A nanobody against CheW, residue by residue

The starting design is a nanobody that sits with all three binding loops against a surface made mostly of beta strands on CheW, the purine-binding chemotaxis protein from Brockia lithotrophica. All structures and binding effects here are predictions, so experiments might show something different.

The target sequence: MELLRTEGKEGRERESKFVFFRLGSEMYGVDVRYVRSIERLGAVTRVPHSPPYVRGVMNLRGSVIPLVDLRLRLGLPAGETSERTRVLIVNLGDKEIGYIVDEANDVRDLTEASVEPTPEVAKTERARYLAGVARIGEELVLLLDLTRILNEEETQELEEMR

The starting nanobody: QVQLVESGGGLVQPGGSLRLSCAASGIIFFFTDAGWYRQAPGKQRELVARSFPVGSPDYADSVKGRFTISRDNDKSTVYLQMNSLKPEDTAVYYCNILSLLSGDLSGDESWGQGTQVTVSS

Predicted structure:
Amino acid sequence: MELLRTEGKEGRERESKFVFFRLGSEMYGVDVRYVRSIERLGAVTRVPHSPPYVRGVMNLRGSVIPLVDLRLRLGLPAGETSERTRVLIVNLGDKEIGYIVDEANDVRDLTEASVEPTPEVAKTERARYLAGVARIGEELVLLLDLTRILNEEETQELEEMR
Amino acid sequence: QVQLVESGGGLVQPGGSLRLSCAASGIIFFFTDAGWYRQAPGKQRELVARSFPVGSPDYADSVKGRFTISRDNDKSTVYLQMNSLKPEDTAVYYCNILSLLSGDLSGDESWGQGTQVTVSS
């Protein structure tokens, strides 16, 4: 599976769709190919002794989905849920994971030419999860690489919560 | 502006089949709950079938085993295959689409204009 990520201008006519969402005041994007659904946050069942970034599990029409608080995973301050809160249901291989986000706002095409390497000033703890950045008007959109959010050990731990 | 165009209705004999289509524009169809309601004269509108991006569709008990809902995300279209039609299936069928993206709750739901299905001998 190929992610939209480029170190230079190549394939200007190639486009990939991204889901745009917010964590706090910042806009993020992920490749839509990994996103099976966007859901409202339902009732959450806490899982004892889970990592701090795990909110618990949610029942989605009979499927038990582990929930990752994406703010906490990226080292951002915790936030409160609202009517705008969404869960991005992500499928990586045979594993389903829910990422809690503040809002899911839009789906847009991005060309490889519009994606730039992560600026050095933006390289923080979350930088290792970034595939790049895109500029949409005056706003920067931080592109996350969903394959980097959790390693194999962390993913297996979530799978055991199902 | 969201627009929904329904098609595929008509007159059919009992035991016959019809396929309804609802094409959506102005919305991110991939992330919607999309389905069909129907309203017969003098009755309240009732759910017929509803599809989700993931998971099994919901069906009214009266249509289970006879109707199948499906989606074509590339065409932004939801379909209702109606087999073994009965006179009691006669109604106006309405496409209904609920956006799963964050937005104004009053603007999240859209309805089609309706398409008539008549089952008579």

Residues are numbered sequentially along each chain, not by an antibody scheme. In the binder's CDR1, F31 nestles among target V19, V32, V35, S37, I38 and V107, and I28 also leans on V107. In CDR2, F52 rests against target R61, and V54 against target R36 and S37. In CDR3, L100, L101 and S102 lie along target I38, R84, R86, E103 and A104, with several hydrogen bonds involving backbone atoms, while D108 forms a salt bridge with target R40. Each new design is built from, and compared with, the best so far, called the reference.

Evaluating V54Q in CDR2 suggests much poorer binding to the target. The valine lies against target R36 and S37, and its backbone hydrogen-bonds to R61. Glutamine is longer and more polar, but the design has no reliable predicted placement, so there are no new contacts to explain the loss. The starting design remains the reference.

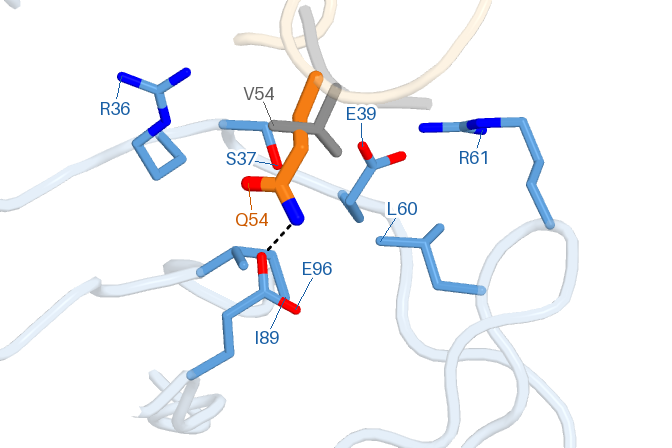
V54Q near target R36, S37 and R61, with the old side chain in gray, the new one in orange and target residues in blue. Dashes in these pictures mark polar contacts in a single prediction; the text counts only contacts that most of the models share.

The binder with I28V, F31L and L101G should bind far less avidly than the reference. All three replacements shrink hydrophobic side chains that touch the target: I28 at V107, F31 in the valine-rich patch and L101 at A104. No dependable bound arrangement emerges. Lost packing is a plausible cause, though no one replacement can be singled out.

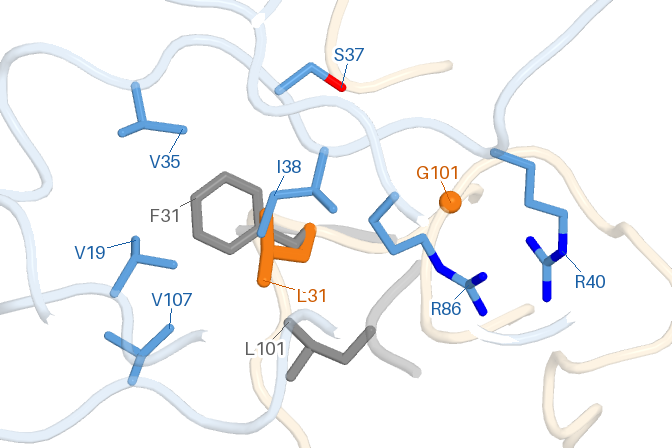
F31L and L101G laid onto the earlier design's pose, with target V19, V35, I38, R86 and V107.

Were the binder to take on V54Q, L100M and S102Q, the predicted result would be an improvement in binding. Q54 keeps the valine's contacts and adds hydrogen bonds to target R36 and S37. M100, like the leucine, meets target I38 and bonds to R86 through its backbone. Q102 only grazes target R84 and A104, where serine made hydrogen bonds. Elsewhere, binder L101 gains packing against target I38, N105 and D106, and binder D108 loses its salt bridge.

All three replacements carry forward. V54Q is costly alone yet belongs to a better design here, so its effect appears to depend on CDR3.

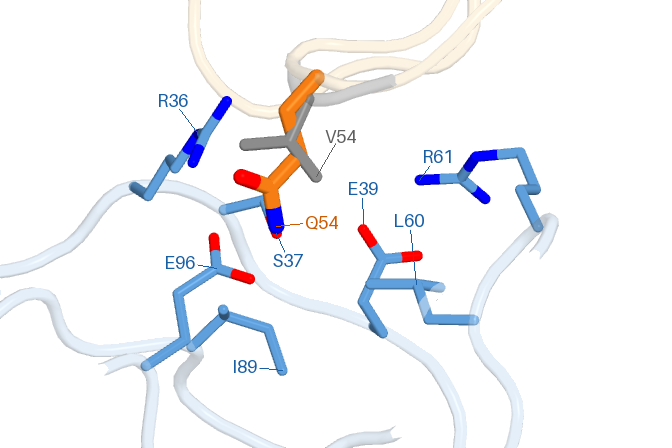
V54Q with target R36, S37, L60, R61 and E96.

Modelling P53S with L98Q suggests better binding. Binder P53 rests on target S37, whereas serine only brushes S37 and E39. In CDR3, L98 hardly reaches target R40, but glutamine hydrogen-bonds to it. An amide is a more natural partner for arginine's charged tip, which may explain the gain, although removing the rigid proline could also matter. Both replacements join the reference.

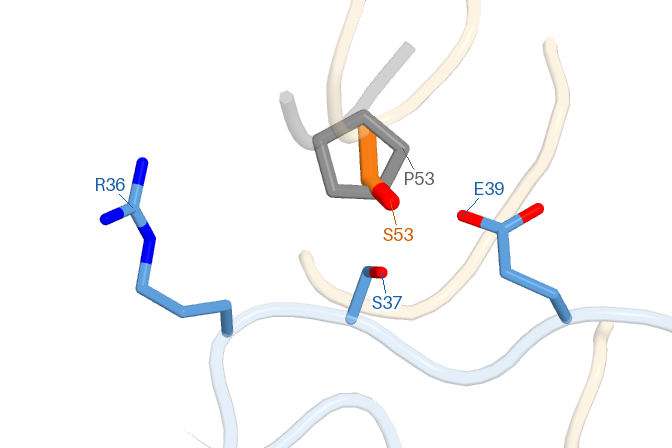
P53S beside target R36, S37 and E39.

With F52L, S56T and L101D, the binder is expected to bind far less avidly than the reference. It adopts a different pose, in which positions 52 and 56 no longer touch target R61. Position 101 leaves target A104, N105 and D106 for glancing contact with I38, E39, R40 and R61. Losing an aromatic ring and charging a packed position could each contribute, and the design is dropped.

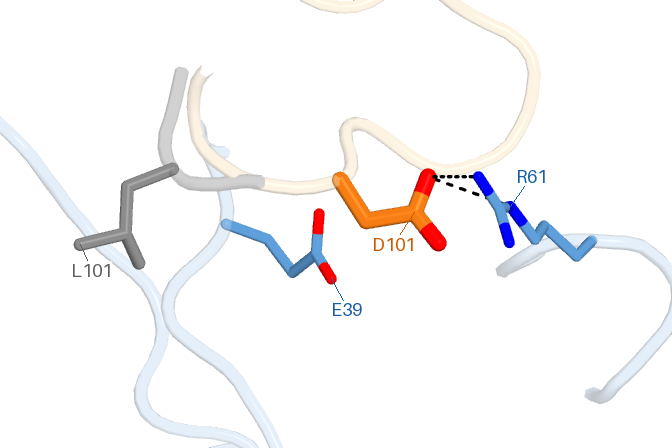
L101D with target E39 and R61, the old binder laid onto the new pose.

Taking on F31E, D33S and F52Q would bring a large predicted loss of binding. In the reference, F31 fills the hydrophobic patch, D33 lightly touches target R40 and F52 lies on target R61. The new design cannot be placed with confidence. Burying glutamate among valines is usually expensive, making F31E a suspect, but its effect is not isolated.

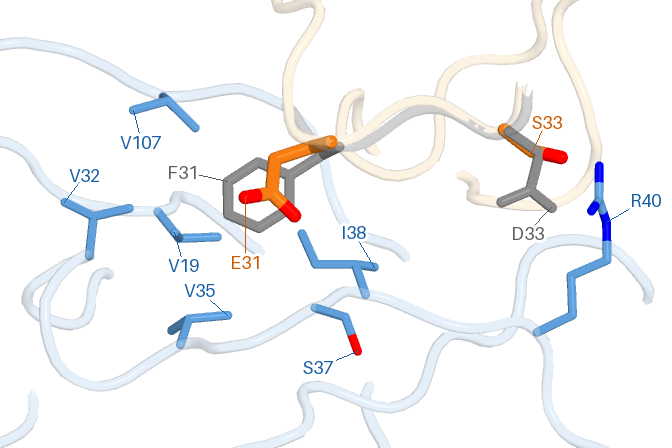
F31E and D33S laid onto the earlier design's pose, with target V19, V32, V35, I38 and R40.

Assessing I28L, D33N and Q102K suggests much poorer binding. The pose shifts, and although L28 still meets target V107, N33 loses the light touch on target R40. In the current reference, Q102 bonds through its side chain to the backbone of target R84, and backbone to backbone with A104. Lysine keeps only the latter bond. The added net positive charge may also sit badly near the target's arginines. The reference stands.

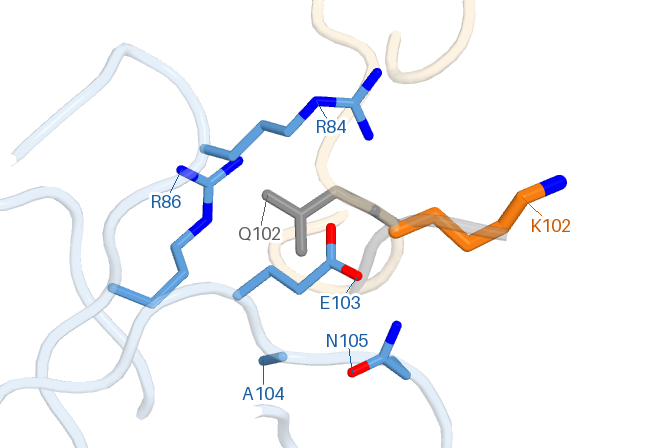
Q102K with target R84, R86, E103 and A104.

The binder with M100W should bind far less avidly than the reference. Methionine lies against target I38 and R40, its backbone bonded to R86, while the tryptophan design finds no convincing pose. Since both leucine and methionine fit here, the likely trouble is the bulk and rigidity of the double ring. M100 stays.

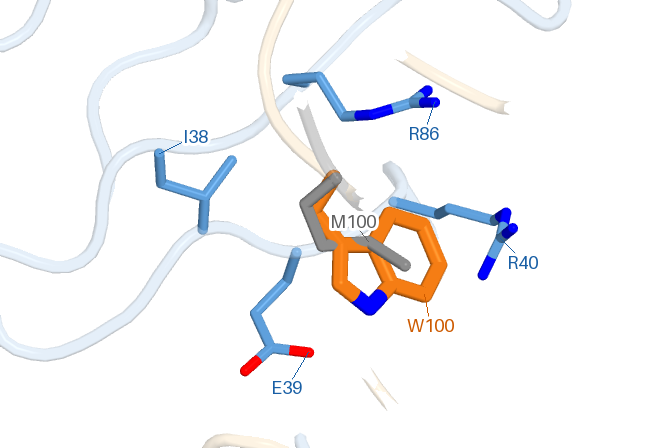
M100W laid onto the earlier design's pose, with target I38, R40 and R86.

Were the binder to adopt F31T and L101R, predicted binding would fall sharply. Threonine is too small to cover the patch that F31 occupies, and arginine puts a charge where L101 lies along target A104, N105 and D106. Either could be damaging, but the modelled complex is too uncertain to tell.

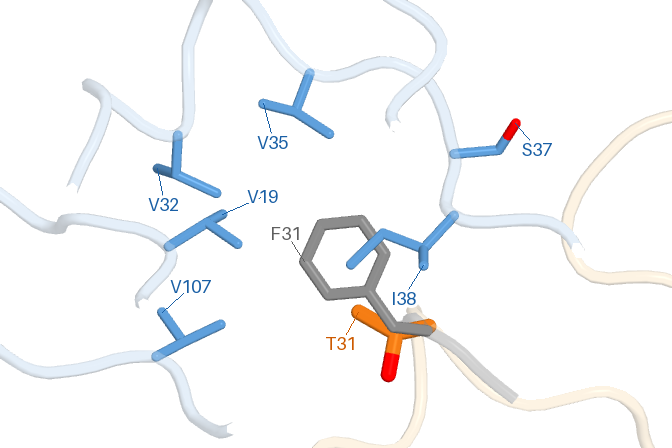
F31T laid onto the earlier design's pose, with target V19, V32, V35, I38 and V107.

Evaluating M100K, L101I and D108E suggests far weaker binding. Binder D108 has no stable partner in the reference, so suspicion falls on the other positions. Lysine brings positive charge to where methionine touches target I38 and R40, and isoleucine moves a branch closer to the backbone beside target A104 to D106. With no trustworthy pose, both explanations remain inferences.

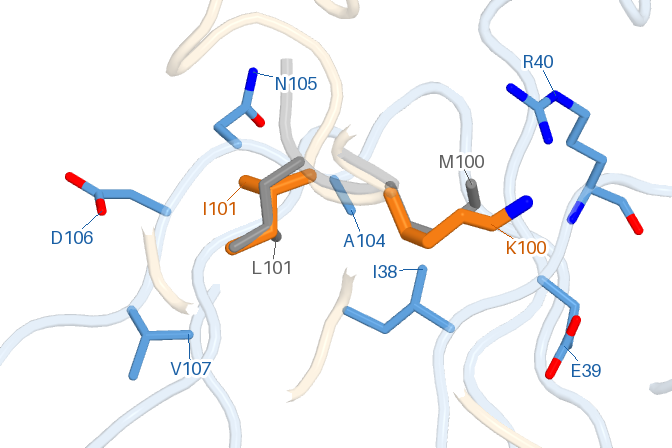
L101I and M100K laid onto the earlier design's pose, with target I38, R40, A104, N105 and D106.

A binder carrying L101T and Q102S is predicted to hold the target much less tightly than the reference. Its placement is unresolved. Threonine offers less nonpolar surface to target A104 to D106, and serine shortens the side chain that bonds to target R84. Serine made that bond in the starting design, which points toward L101T, although serine may suit the altered loops less well.

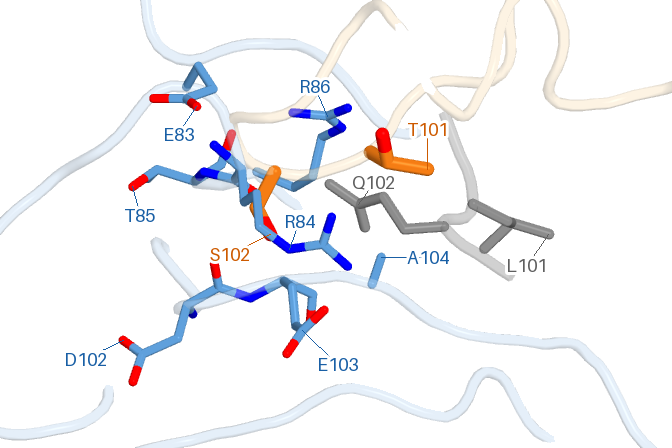
Q102S and L101T laid onto the earlier design's pose, with target R84, R86, E103 and A104.

Introducing F52W, L101Y and D108I would cause a large loss of computed binding. Bigger side chains replace F52 on target R61 and L101 on target A104 to D106, while the unpartnered D108 becomes hydrophobic. Crowding is possible, but there is no reliable complex in which to check.

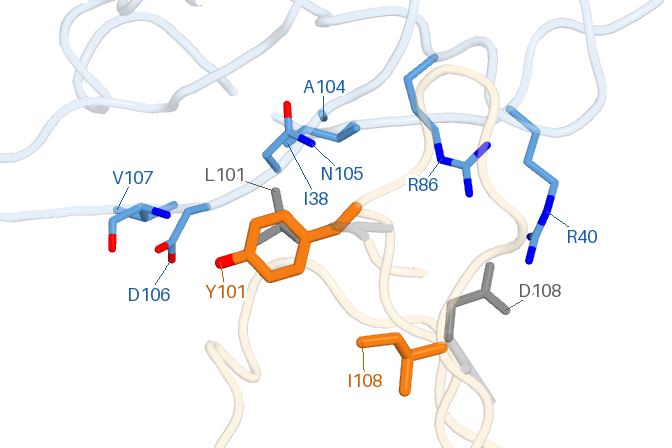
L101Y and D108I laid onto the earlier design's pose, with target I38, R40, A104, N105 and D106.

Modelling L101F with D108T suggests much poorer binding, again without a clear pose. Phenylalanine keeps position 101 hydrophobic, and D108 has no steady contact to lose. The target surface at A104 to D106 may therefore need leucine's particular shape, though D108T could affect the loop itself. The reference keeps both residues.

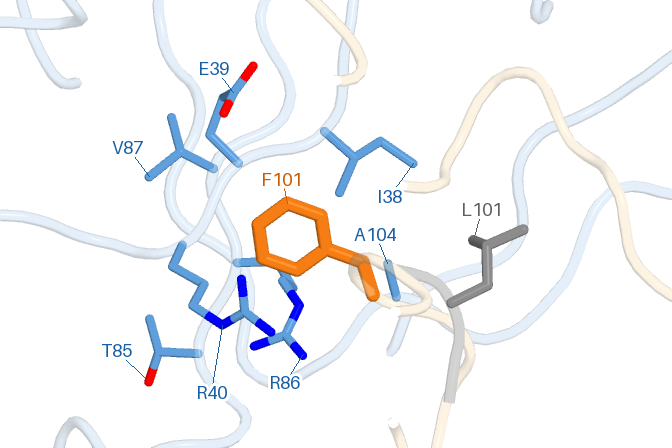
L101F laid onto the earlier design's pose, with target I38, R40, R86 and A104.

The binder with S53G should bind more avidly than the reference. Serine only skims target S37 and E39, and glycine does much the same while also brushing R36. The clearer change is next door, where binder Q54 gains packing against target L60 and gives up its hydrogen bond to R36. Glycine allows backbone angles that serine and proline resist, which may let CDR2 settle more comfortably. G53 carries forward.

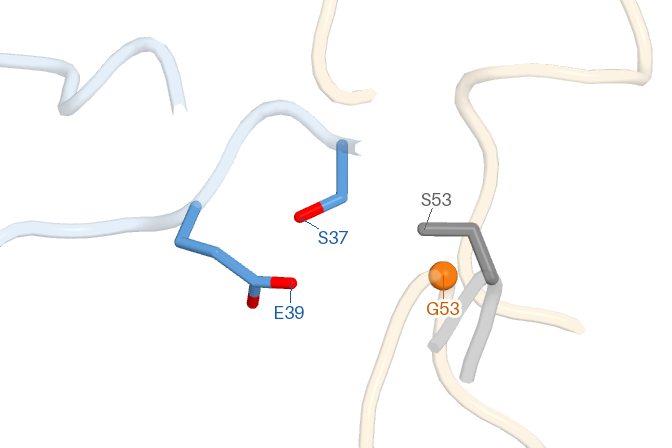
S53G beside target S37 and E39.

Were the binder to take on F52T, the result would be a large predicted loss of binding. The ring's contact with target R61 gives way to packing and a hydrogen bond with E39. Binder F30 and M100 pick up contacts with target R36 and R86 respectively, but Q54 loses the hydrogen bonds it makes to target S37 and E96 in the reference. Aromatic rings pair well with arginine, and this one may also help position Q54. The new contacts apparently cannot compensate, and F52 stays.

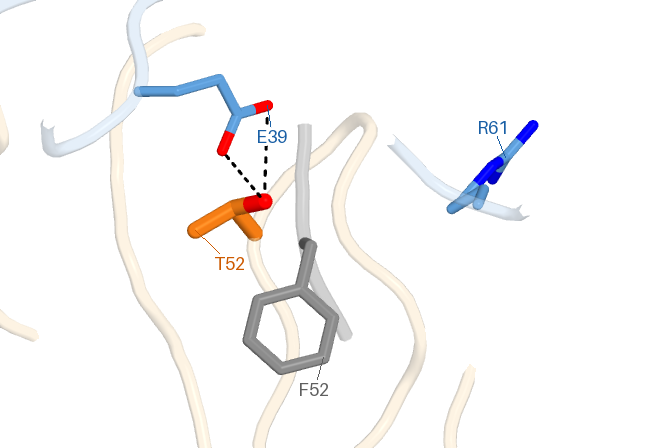
F52T with target E39 and R61.

Assessing I28S suggests far poorer binding. Isoleucine rests against target V107, while serine finds no lasting contact. Binder F30 now meets target K17 and V107, but Q54 comes off target L60, and target R40 loses both its hydrogen bond with Q98 and the salt bridge it has with D33 in the reference. A small hydrophobic contact thus seems to steady all three loops. I28 is retained.

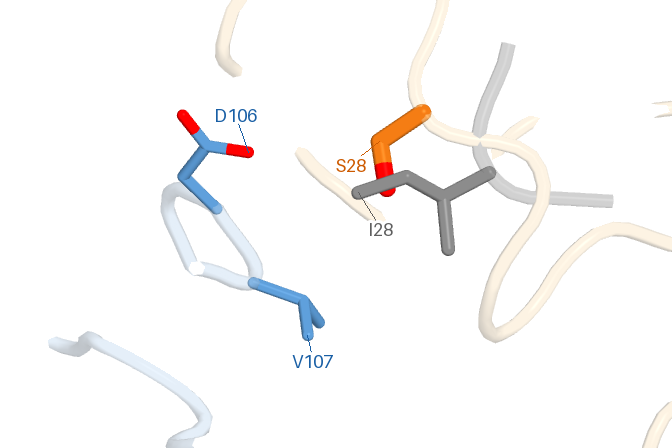
I28S with target D106 and V107.

The best design overall carries P53G, V54Q, L98Q, L100M and S102Q. It is predicted to bind far better than the start, and its interface is modelled with confidence.

Its sequence: QVQLVESGGGLVQPGGSLRLSCAASGIIFFFTDAGWYRQAPGKQRELVARSFGQGSPDYADSVKGRFTISRDNDKSTVYLQMNSLKPEDTAVYYCNIQSMLQGDLSGDESWGQGTQVTVSS

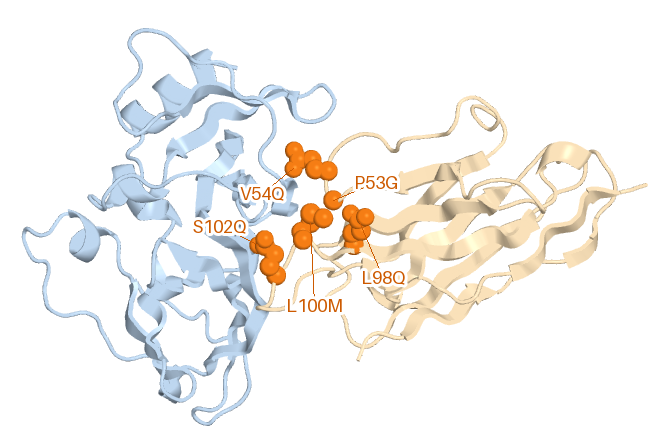
The whole final complex, with the target in pale blue, the binder in pale orange and side chains that differ from the start as orange spheres.

Against CheW, the predictions favor hydrophobic anchors of the right shape. Binder I28 on target V107 and the aromatic F52 on target R61 are each supported by a single replacement. So is a flexible, moderately sized side chain such as M100 against target I38 and R40. Binder F31 in the valine-rich patch and L101 along target I38 and A104 to D106 also look central: every design altering them fares much worse, though always with other replacements present.

Around those anchors, the predictions favor glycine at binder position 53 and polar partners for the target's polar groups. Binder D33 and Q98 engage target R40, Q54 bonds to target S37 and E96, and Q102 bonds to the target backbone at R84 and A104. The glutamines are supported only in combination, and Q54 is harmful when added alone to the start. The changes to avoid are shrinking or charging the anchors, putting bulky rings at 100 or 101 and, more tentatively, adding positive charge near the target's arginines.